Client: The nanobody covers a patch of helix, strands and loops on an acyl-CoA thioesterase from a Deltaproteobacteria bacterium.

Target: MDAFRHVNNVVYFRWFKIARIAYFEKLGAFKPLPDTTIGPILVETSARYLKALTYPDTISVGVKSIHFSPEKIEQRYLIVSQRKNYACTEGAATIFGYDYKSMKRATIPDQVLKAIEKLEKNH

Starting nanobody: QVQLQESGGGLVQAGGSLRLSCAASGHTSSIFAMGWFRQAPGKEREFVGAIILIAGTTSYADSVKDRFTISRDNAKNTVYLEMNNLKPEDTAVYYCAADLDFDPSFTSPSSVDYWGQGTQVTVSS

Computed backbone of the complex, before any changes:
Amino acid sequence: MDAFRHVNNVVYFRWFKIARIAYFEKLGAFKPLPDTTIGPILVETSARYLKALTYPDTISVGVKSIHFSPEKIEQRYLIVSQRKNYACTEGAATIFGYDYKSMKRATIPDQVLKAIEKLEKNH
Amino acid sequence: QVQLQESGGGLVQAGGSLRLSCAASGHTSSIFAMGWFRQAPGKEREFVGAIILIAGTTSYADSVKDRFTISRDNAKNTVYLEMNNLKPEDTAVYYCAADLDFDPSFTSPSSVDYWGQGTQVTVSS
């Protein structure tokens, strides 16, 4: 039997996705703005693999917004192996505001930018 | 975690209509889009249509366009598939699907985060 199993690349992007979703839920942003159809849209994502991650492991995923403006939000992710206690993968994402009714890029609402600023200031 | 439960499948004559429902439960506030896929015997699961929940904007596969309509009831966390002018080719297991990420091109099974159990639709000739 193969005693050694590596984590597939696709799994890292799934972990970034989970962290990204949790981040926007914690903000409360893009939710219940009356009469708004503007939400976030993921336009680019990437990963840099630093060290191999093998099963079994428990991992931590950190996320922060390193840039946010009316035009875009730039996020960075960090995956840390709890078993090995080192960073194993870095990730990035670019997020635009998007009007899902008209299907066009939109300015990120000020309420969202203020929520990001508050969240990032406390950490 | 999100759970999806389909209902409304059954046997119908060609030219007939059915309405499928998909109720979402659990952590439903994180759902970005919901939709329907179908799988005929011996075929891969294929996209039928989807709705983006924040905007109500719908999209459909070409094979069902103008015959199928997706609608939503956000208060009940439920989406519907109204199928009209059914053809034997529409015979399949229909799966409800949910996507949590911000991607309006929710048309590949690999981009689906949660699946329902499926409901059989059989269109007799």

Consultant: Numbering runs sequentially along each chain, without an antibody scheme. The target's helix presents charged K17, R20 and E25 alongside hydrophobic I21 and F24. Its strands contribute P40, I41, L42, Y98 and M103, and its loops T37, Y100 and K101. All structures and binding effects here are predictions, not experimental findings. Each design changes the parent, meaning the best binder so far.

Client: What do I54→H and A55→H do in CDR2?

Consultant: Predicted affinity is far lower. Both original residues rest against target T37 and Y100. Polar rings may suit that surface poorly, but the variant has no reliable pose to confirm this.

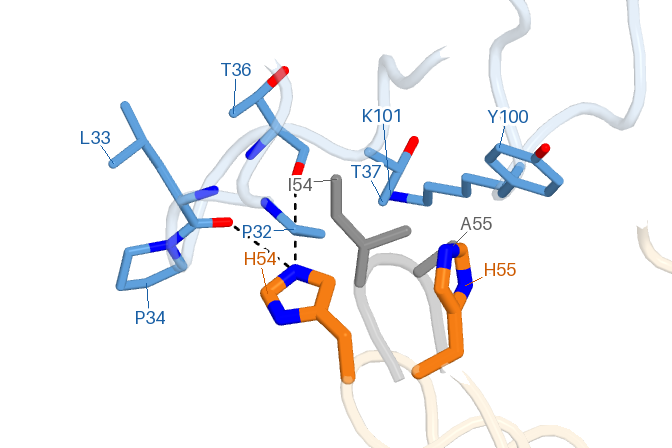
Binder I54→H and A55→H near target T37, Y100 and K101, with old side chains gray, new ones orange and target residues blue. Only one of the repeated predictions is pictured each time, with dashes for its possible hydrogen bonds; the discussion ignores those that don't recur across predictions.

Client: And H27→Y with A55→M?

Consultant: Computed binding goes down sharply. In the parent, CDR1's H27 hydrogen-bonds to target E25, while A55 nestles against target T37, Y100 and K101. Methionine might crowd that spot, though its placement is uncertain.

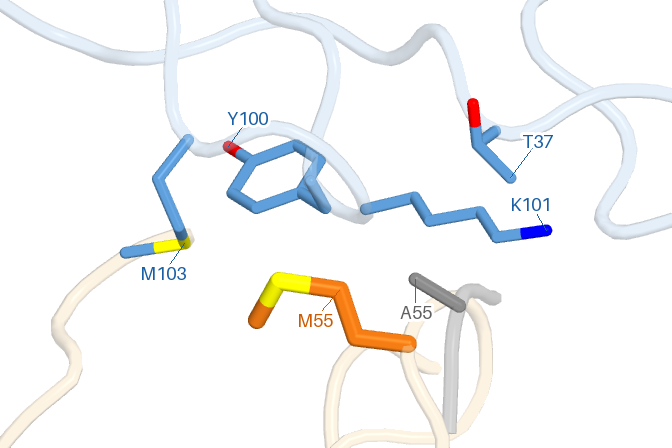
Binder A55→M near target T37, Y100 and K101.

Client: How about F32→I in CDR1 and F102→I in CDR3?

Consultant: This scores far below the parent, with no dependable pose. Binder F32 originally meets target Y100, and binder F102 covers target F24, P40 and I41. Branched isoleucine may be unable to replace those flat rings.

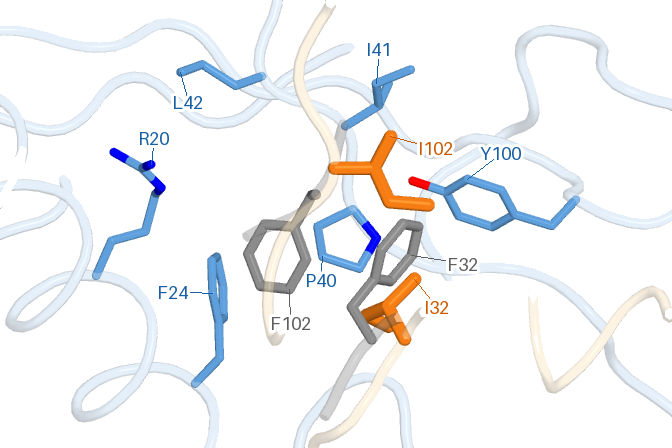
Binder F32→I and F102→I near target F24, P40, I41 and Y100.

Client: What about H27→Y with F32→Y?

Consultant: Predicted affinity is much lower. Both side chains grow, possibly disturbing their contacts with target E25 and Y100, but the new arrangement is unresolved.

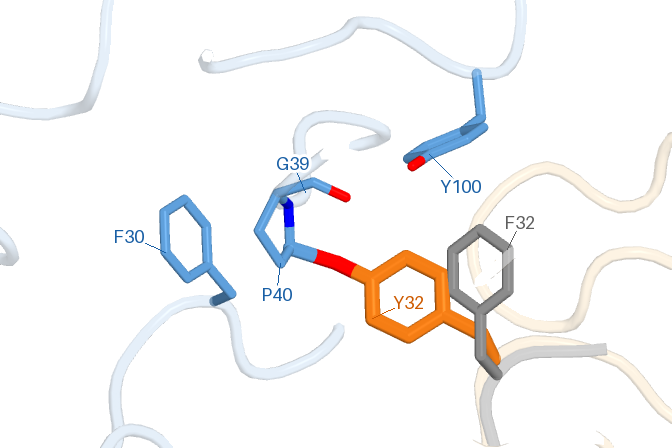
Binder F32→Y near target P40 and Y100.

Client: And A55→V with D113→E?

Consultant: The pair is expected to reduce affinity greatly. CDR3's D113 forms a salt bridge with target K17. Glutamate keeps the charge but adds length, and valine adds bulk beside the target's loops. Without a trustworthy pose, either could be responsible.

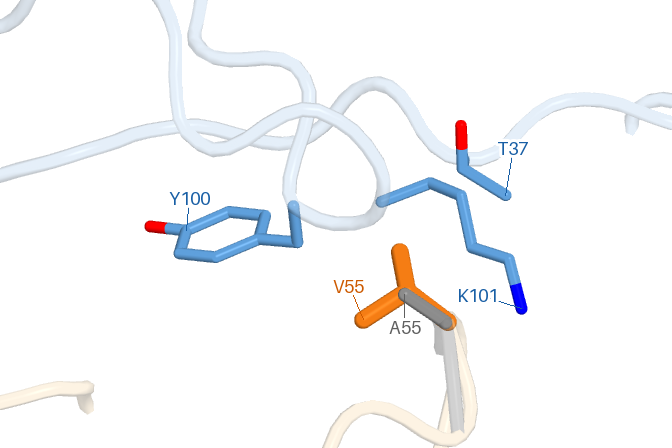
Binder A55→V, overlaid on the parent's pose, near target T37, Y100 and K101.

Client: What happens with D101→N and F102→Y?

Consultant: Computed binding goes down. Asparagine removes the charge that pairs with target R20, while tyrosine brings a hydroxyl to a largely hydrophobic patch. Both are plausible costs, though the new contacts are unknown.

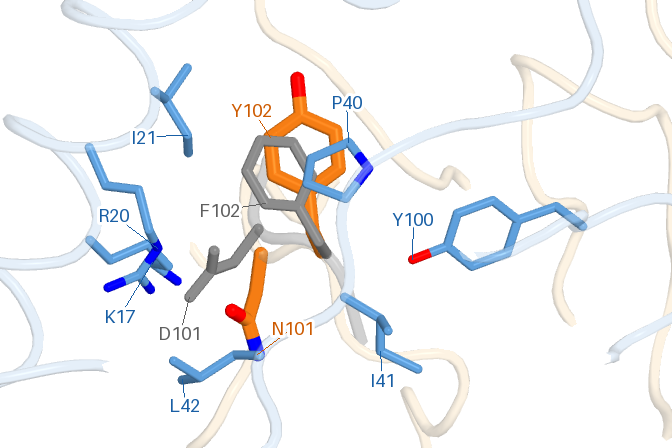
Binder D101→N and F102→Y near target K17, R20, P40 and I41.

Client: And D101→Y with D113→V?

Consultant: Predicted affinity is lower. No clear pose emerges, but neither replacement can form the parent's salt bridges to target R20 and K17, which may explain the loss.

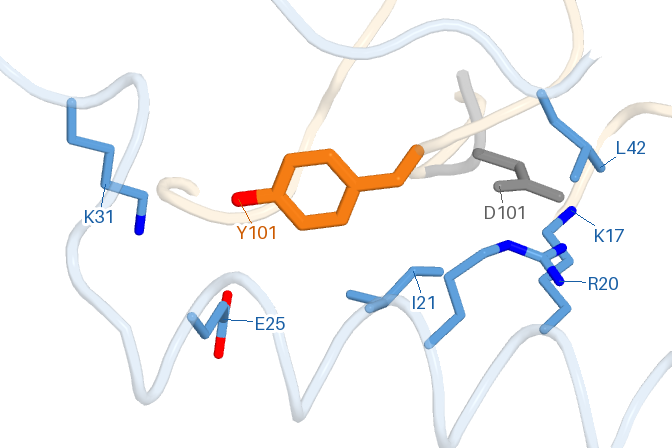
Binder D101→Y, overlaid on the parent's pose, near target K17, R20 and I21.

Client: How do F32→L and I54→L fare?

Consultant: They score far below the parent, where both positions touch target Y100. The new geometry is uncertain, but since leucine is also hydrophobic, shape probably matters at one or both sites.

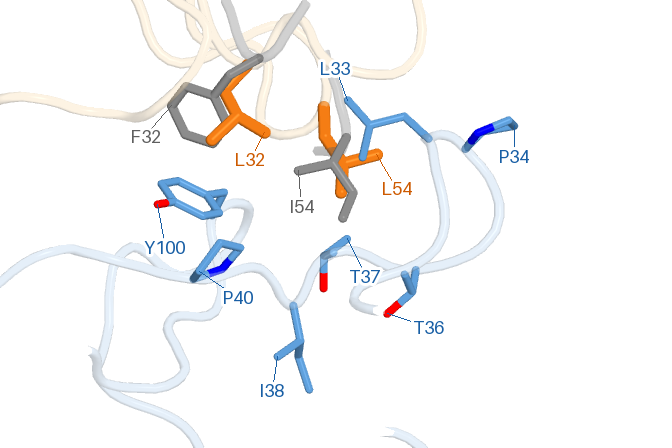
Binder F32→L and I54→L near target T37, P40 and Y100.

Client: What about F32→Y with S111→L?

Consultant: Computed binding goes down steeply, leaving no convincing pose. CDR3's S111 only grazes target K17 in the parent. Both designs with binder Y32 lose, hinting that its hydroxyl fits poorly near target Y100, though neither isolates it.

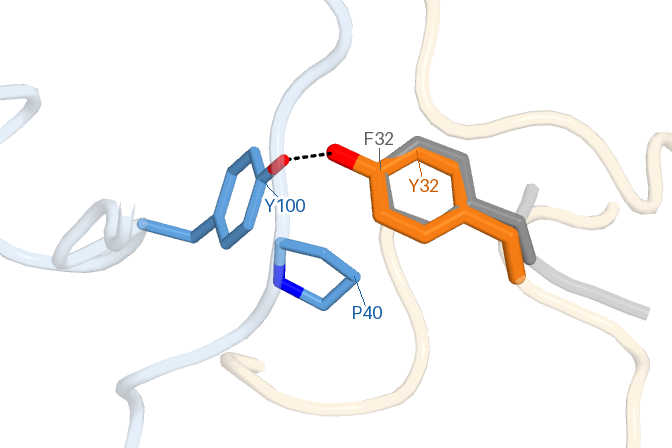
Binder F32→Y near target P40 and Y100.

Client: And F32→H with D103→G?

Consultant: Predicted affinity is higher, and this becomes the parent. Histidine keeps a ring against target Y100. CDR3's D103 has no lasting contact, whereas glycine brushes target I41 and Y100, and binder I52 now reaches target M103. Glycine may let the loop settle, but the credit cannot be divided.

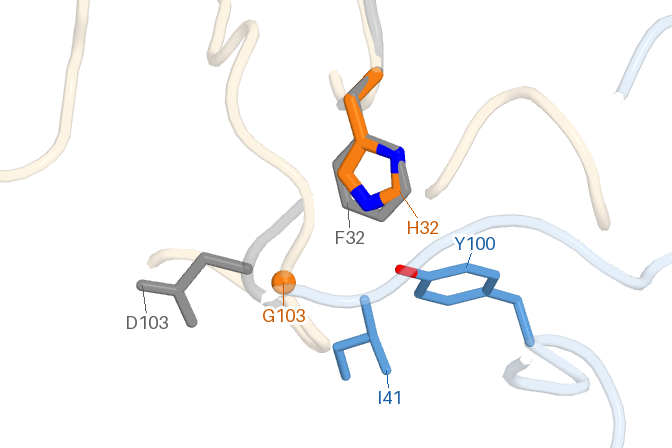
Binder F32→H and D103→G near target I41 and Y100.

Client: From that parent, what do H32→Q and I52→L do?

Consultant: They are expected to reduce affinity greatly. Binder H32 and CDR2's I52 both lean on target Y100. Losing the ring or moving the branch could spoil that fit, although the variant cannot be placed reliably.

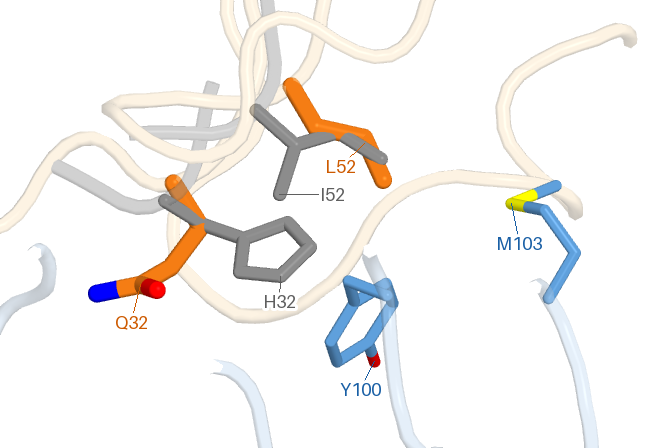
Binder H32→Q and I52→L near target Y100 and M103.

Client: And L100→G with G103→D in CDR3?

Consultant: This scores below the parent. Binder L100's packing against target I21 mostly disappears, the restored aspartate only skims target L42, and binder I52 leaves target M103. Target K17 gains a salt bridge from binder D99 and a backbone hydrogen bond from binder S111, apparently too little to offset the lost packing.

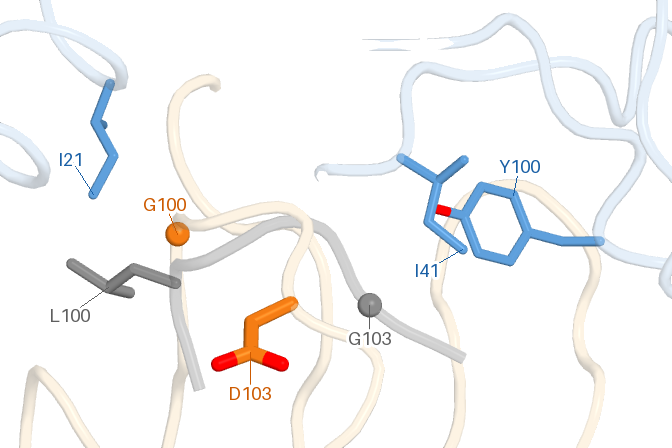
Binder L100→G and G103→D near target I21, I41 and Y100.

Client: How about A55→S with F102→G?

Consultant: Predicted affinity is far lower. Serine keeps alanine's contacts and adds a hydrogen bond to target Y100's backbone. Glycine gives up the ring's packing against target R20, F24, P40 and I41, plus a backbone hydrogen bond to target L42, making it the likelier cause.

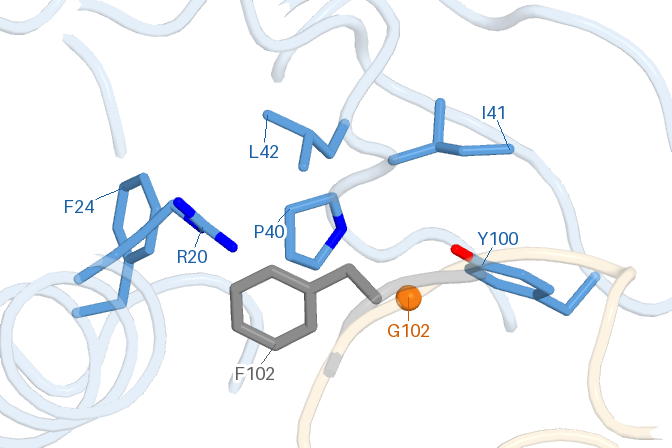
Binder F102→G near target R20, F24, P40, I41 and L42.

Client: What about D99→E with P104→I in CDR3?

Consultant: Computed binding goes up, and both changes carry forward. Proline only lightly meets target I41, Y100 and M103, while isoleucine sits against target Y98, Y100 and M103, although binder I52 loses its contact with that methionine. Neither acid at binder position 99 holds a steady contact, so the added hydrophobic packing is the more plausible reason.

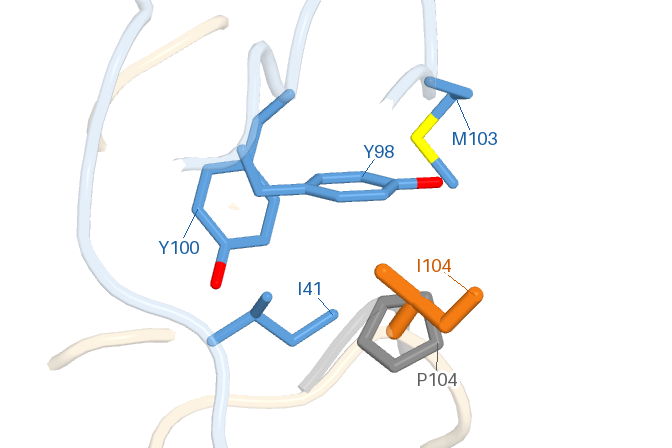
Binder P104→I near target I41, Y98, Y100 and M103.

Client: And G103→E with D113→A?

Consultant: The design scores far below the new parent. Alanine loses the salt bridge to target K17, and glutamate, like glycine, hardly engages the target. Binder E99 takes over that bridge, while binder I104 shifts from target Y100 to I41. Perhaps the substitute bridge is inadequate, or the loop fits better with glycine.

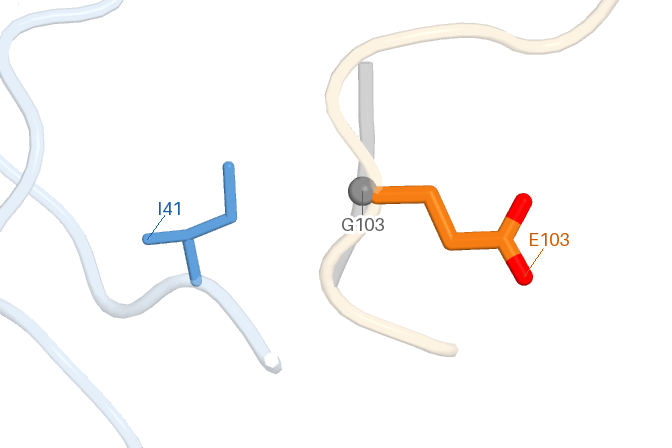
Binder G103→E near target I41.

Client: What do L100→V and F102→L do?

Consultant: Predicted affinity is much lower. The shorter valine scarcely reaches target I21. Leucine keeps phenylalanine's partners and backbone hydrogen bond, and even adds target I21, so contacts explain the large drop only partly. Reach and ring shape may both matter.

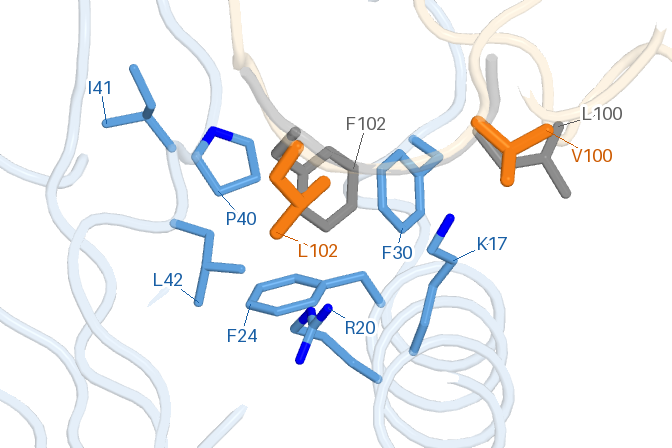
Binder L100→V and F102→L near target K17, R20, F24, P40 and I41.

Client: Which design is best overall?

Consultant: The one combining F32→H, D99→E, D103→G and P104→I. Its predicted affinity is far higher than the starting nanobody's, with moderate confidence in the modelled interface.

Final nanobody: QVQLQESGGGLVQAGGSLRLSCAASGHTSSIHAMGWFRQAPGKEREFVGAIILIAGTTSYADSVKDRFTISRDNAKNTVYLEMNNLKPEDTAVYYCAAELDFGISFTSPSSVDYWGQGTQVTVSS

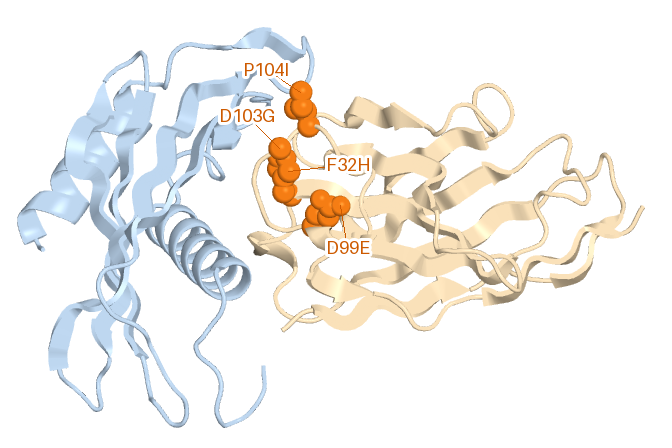
The final complex, with the target pale blue, the binder pale orange and side chains that differ from the start as orange spheres.

Client: So what does this target want from a binder?

Consultant: The predictions favor a hydrophobic CDR3 core: phenylalanine at 102 over target F24, P40 and I41, leucine at 100 reaching target I21, and isoleucine at 104 against target Y98, Y100 and M103, with glycine at binder position 103. They favor binder aspartates at 101 and 113 facing target R20 and K17, and retain binder H27 opposite target E25. Around target Y100, they prefer the binder's compact H32 ring, isoleucines at 52 and 54, and a small residue at 55.

Because the changes come in pairs, these individual preferences are inferences. With that caution, the predictions argue against adding bulk at binder positions 32 or 55, shortening 100, replacing the phenylalanine at 102, or neutralizing 101 and 113.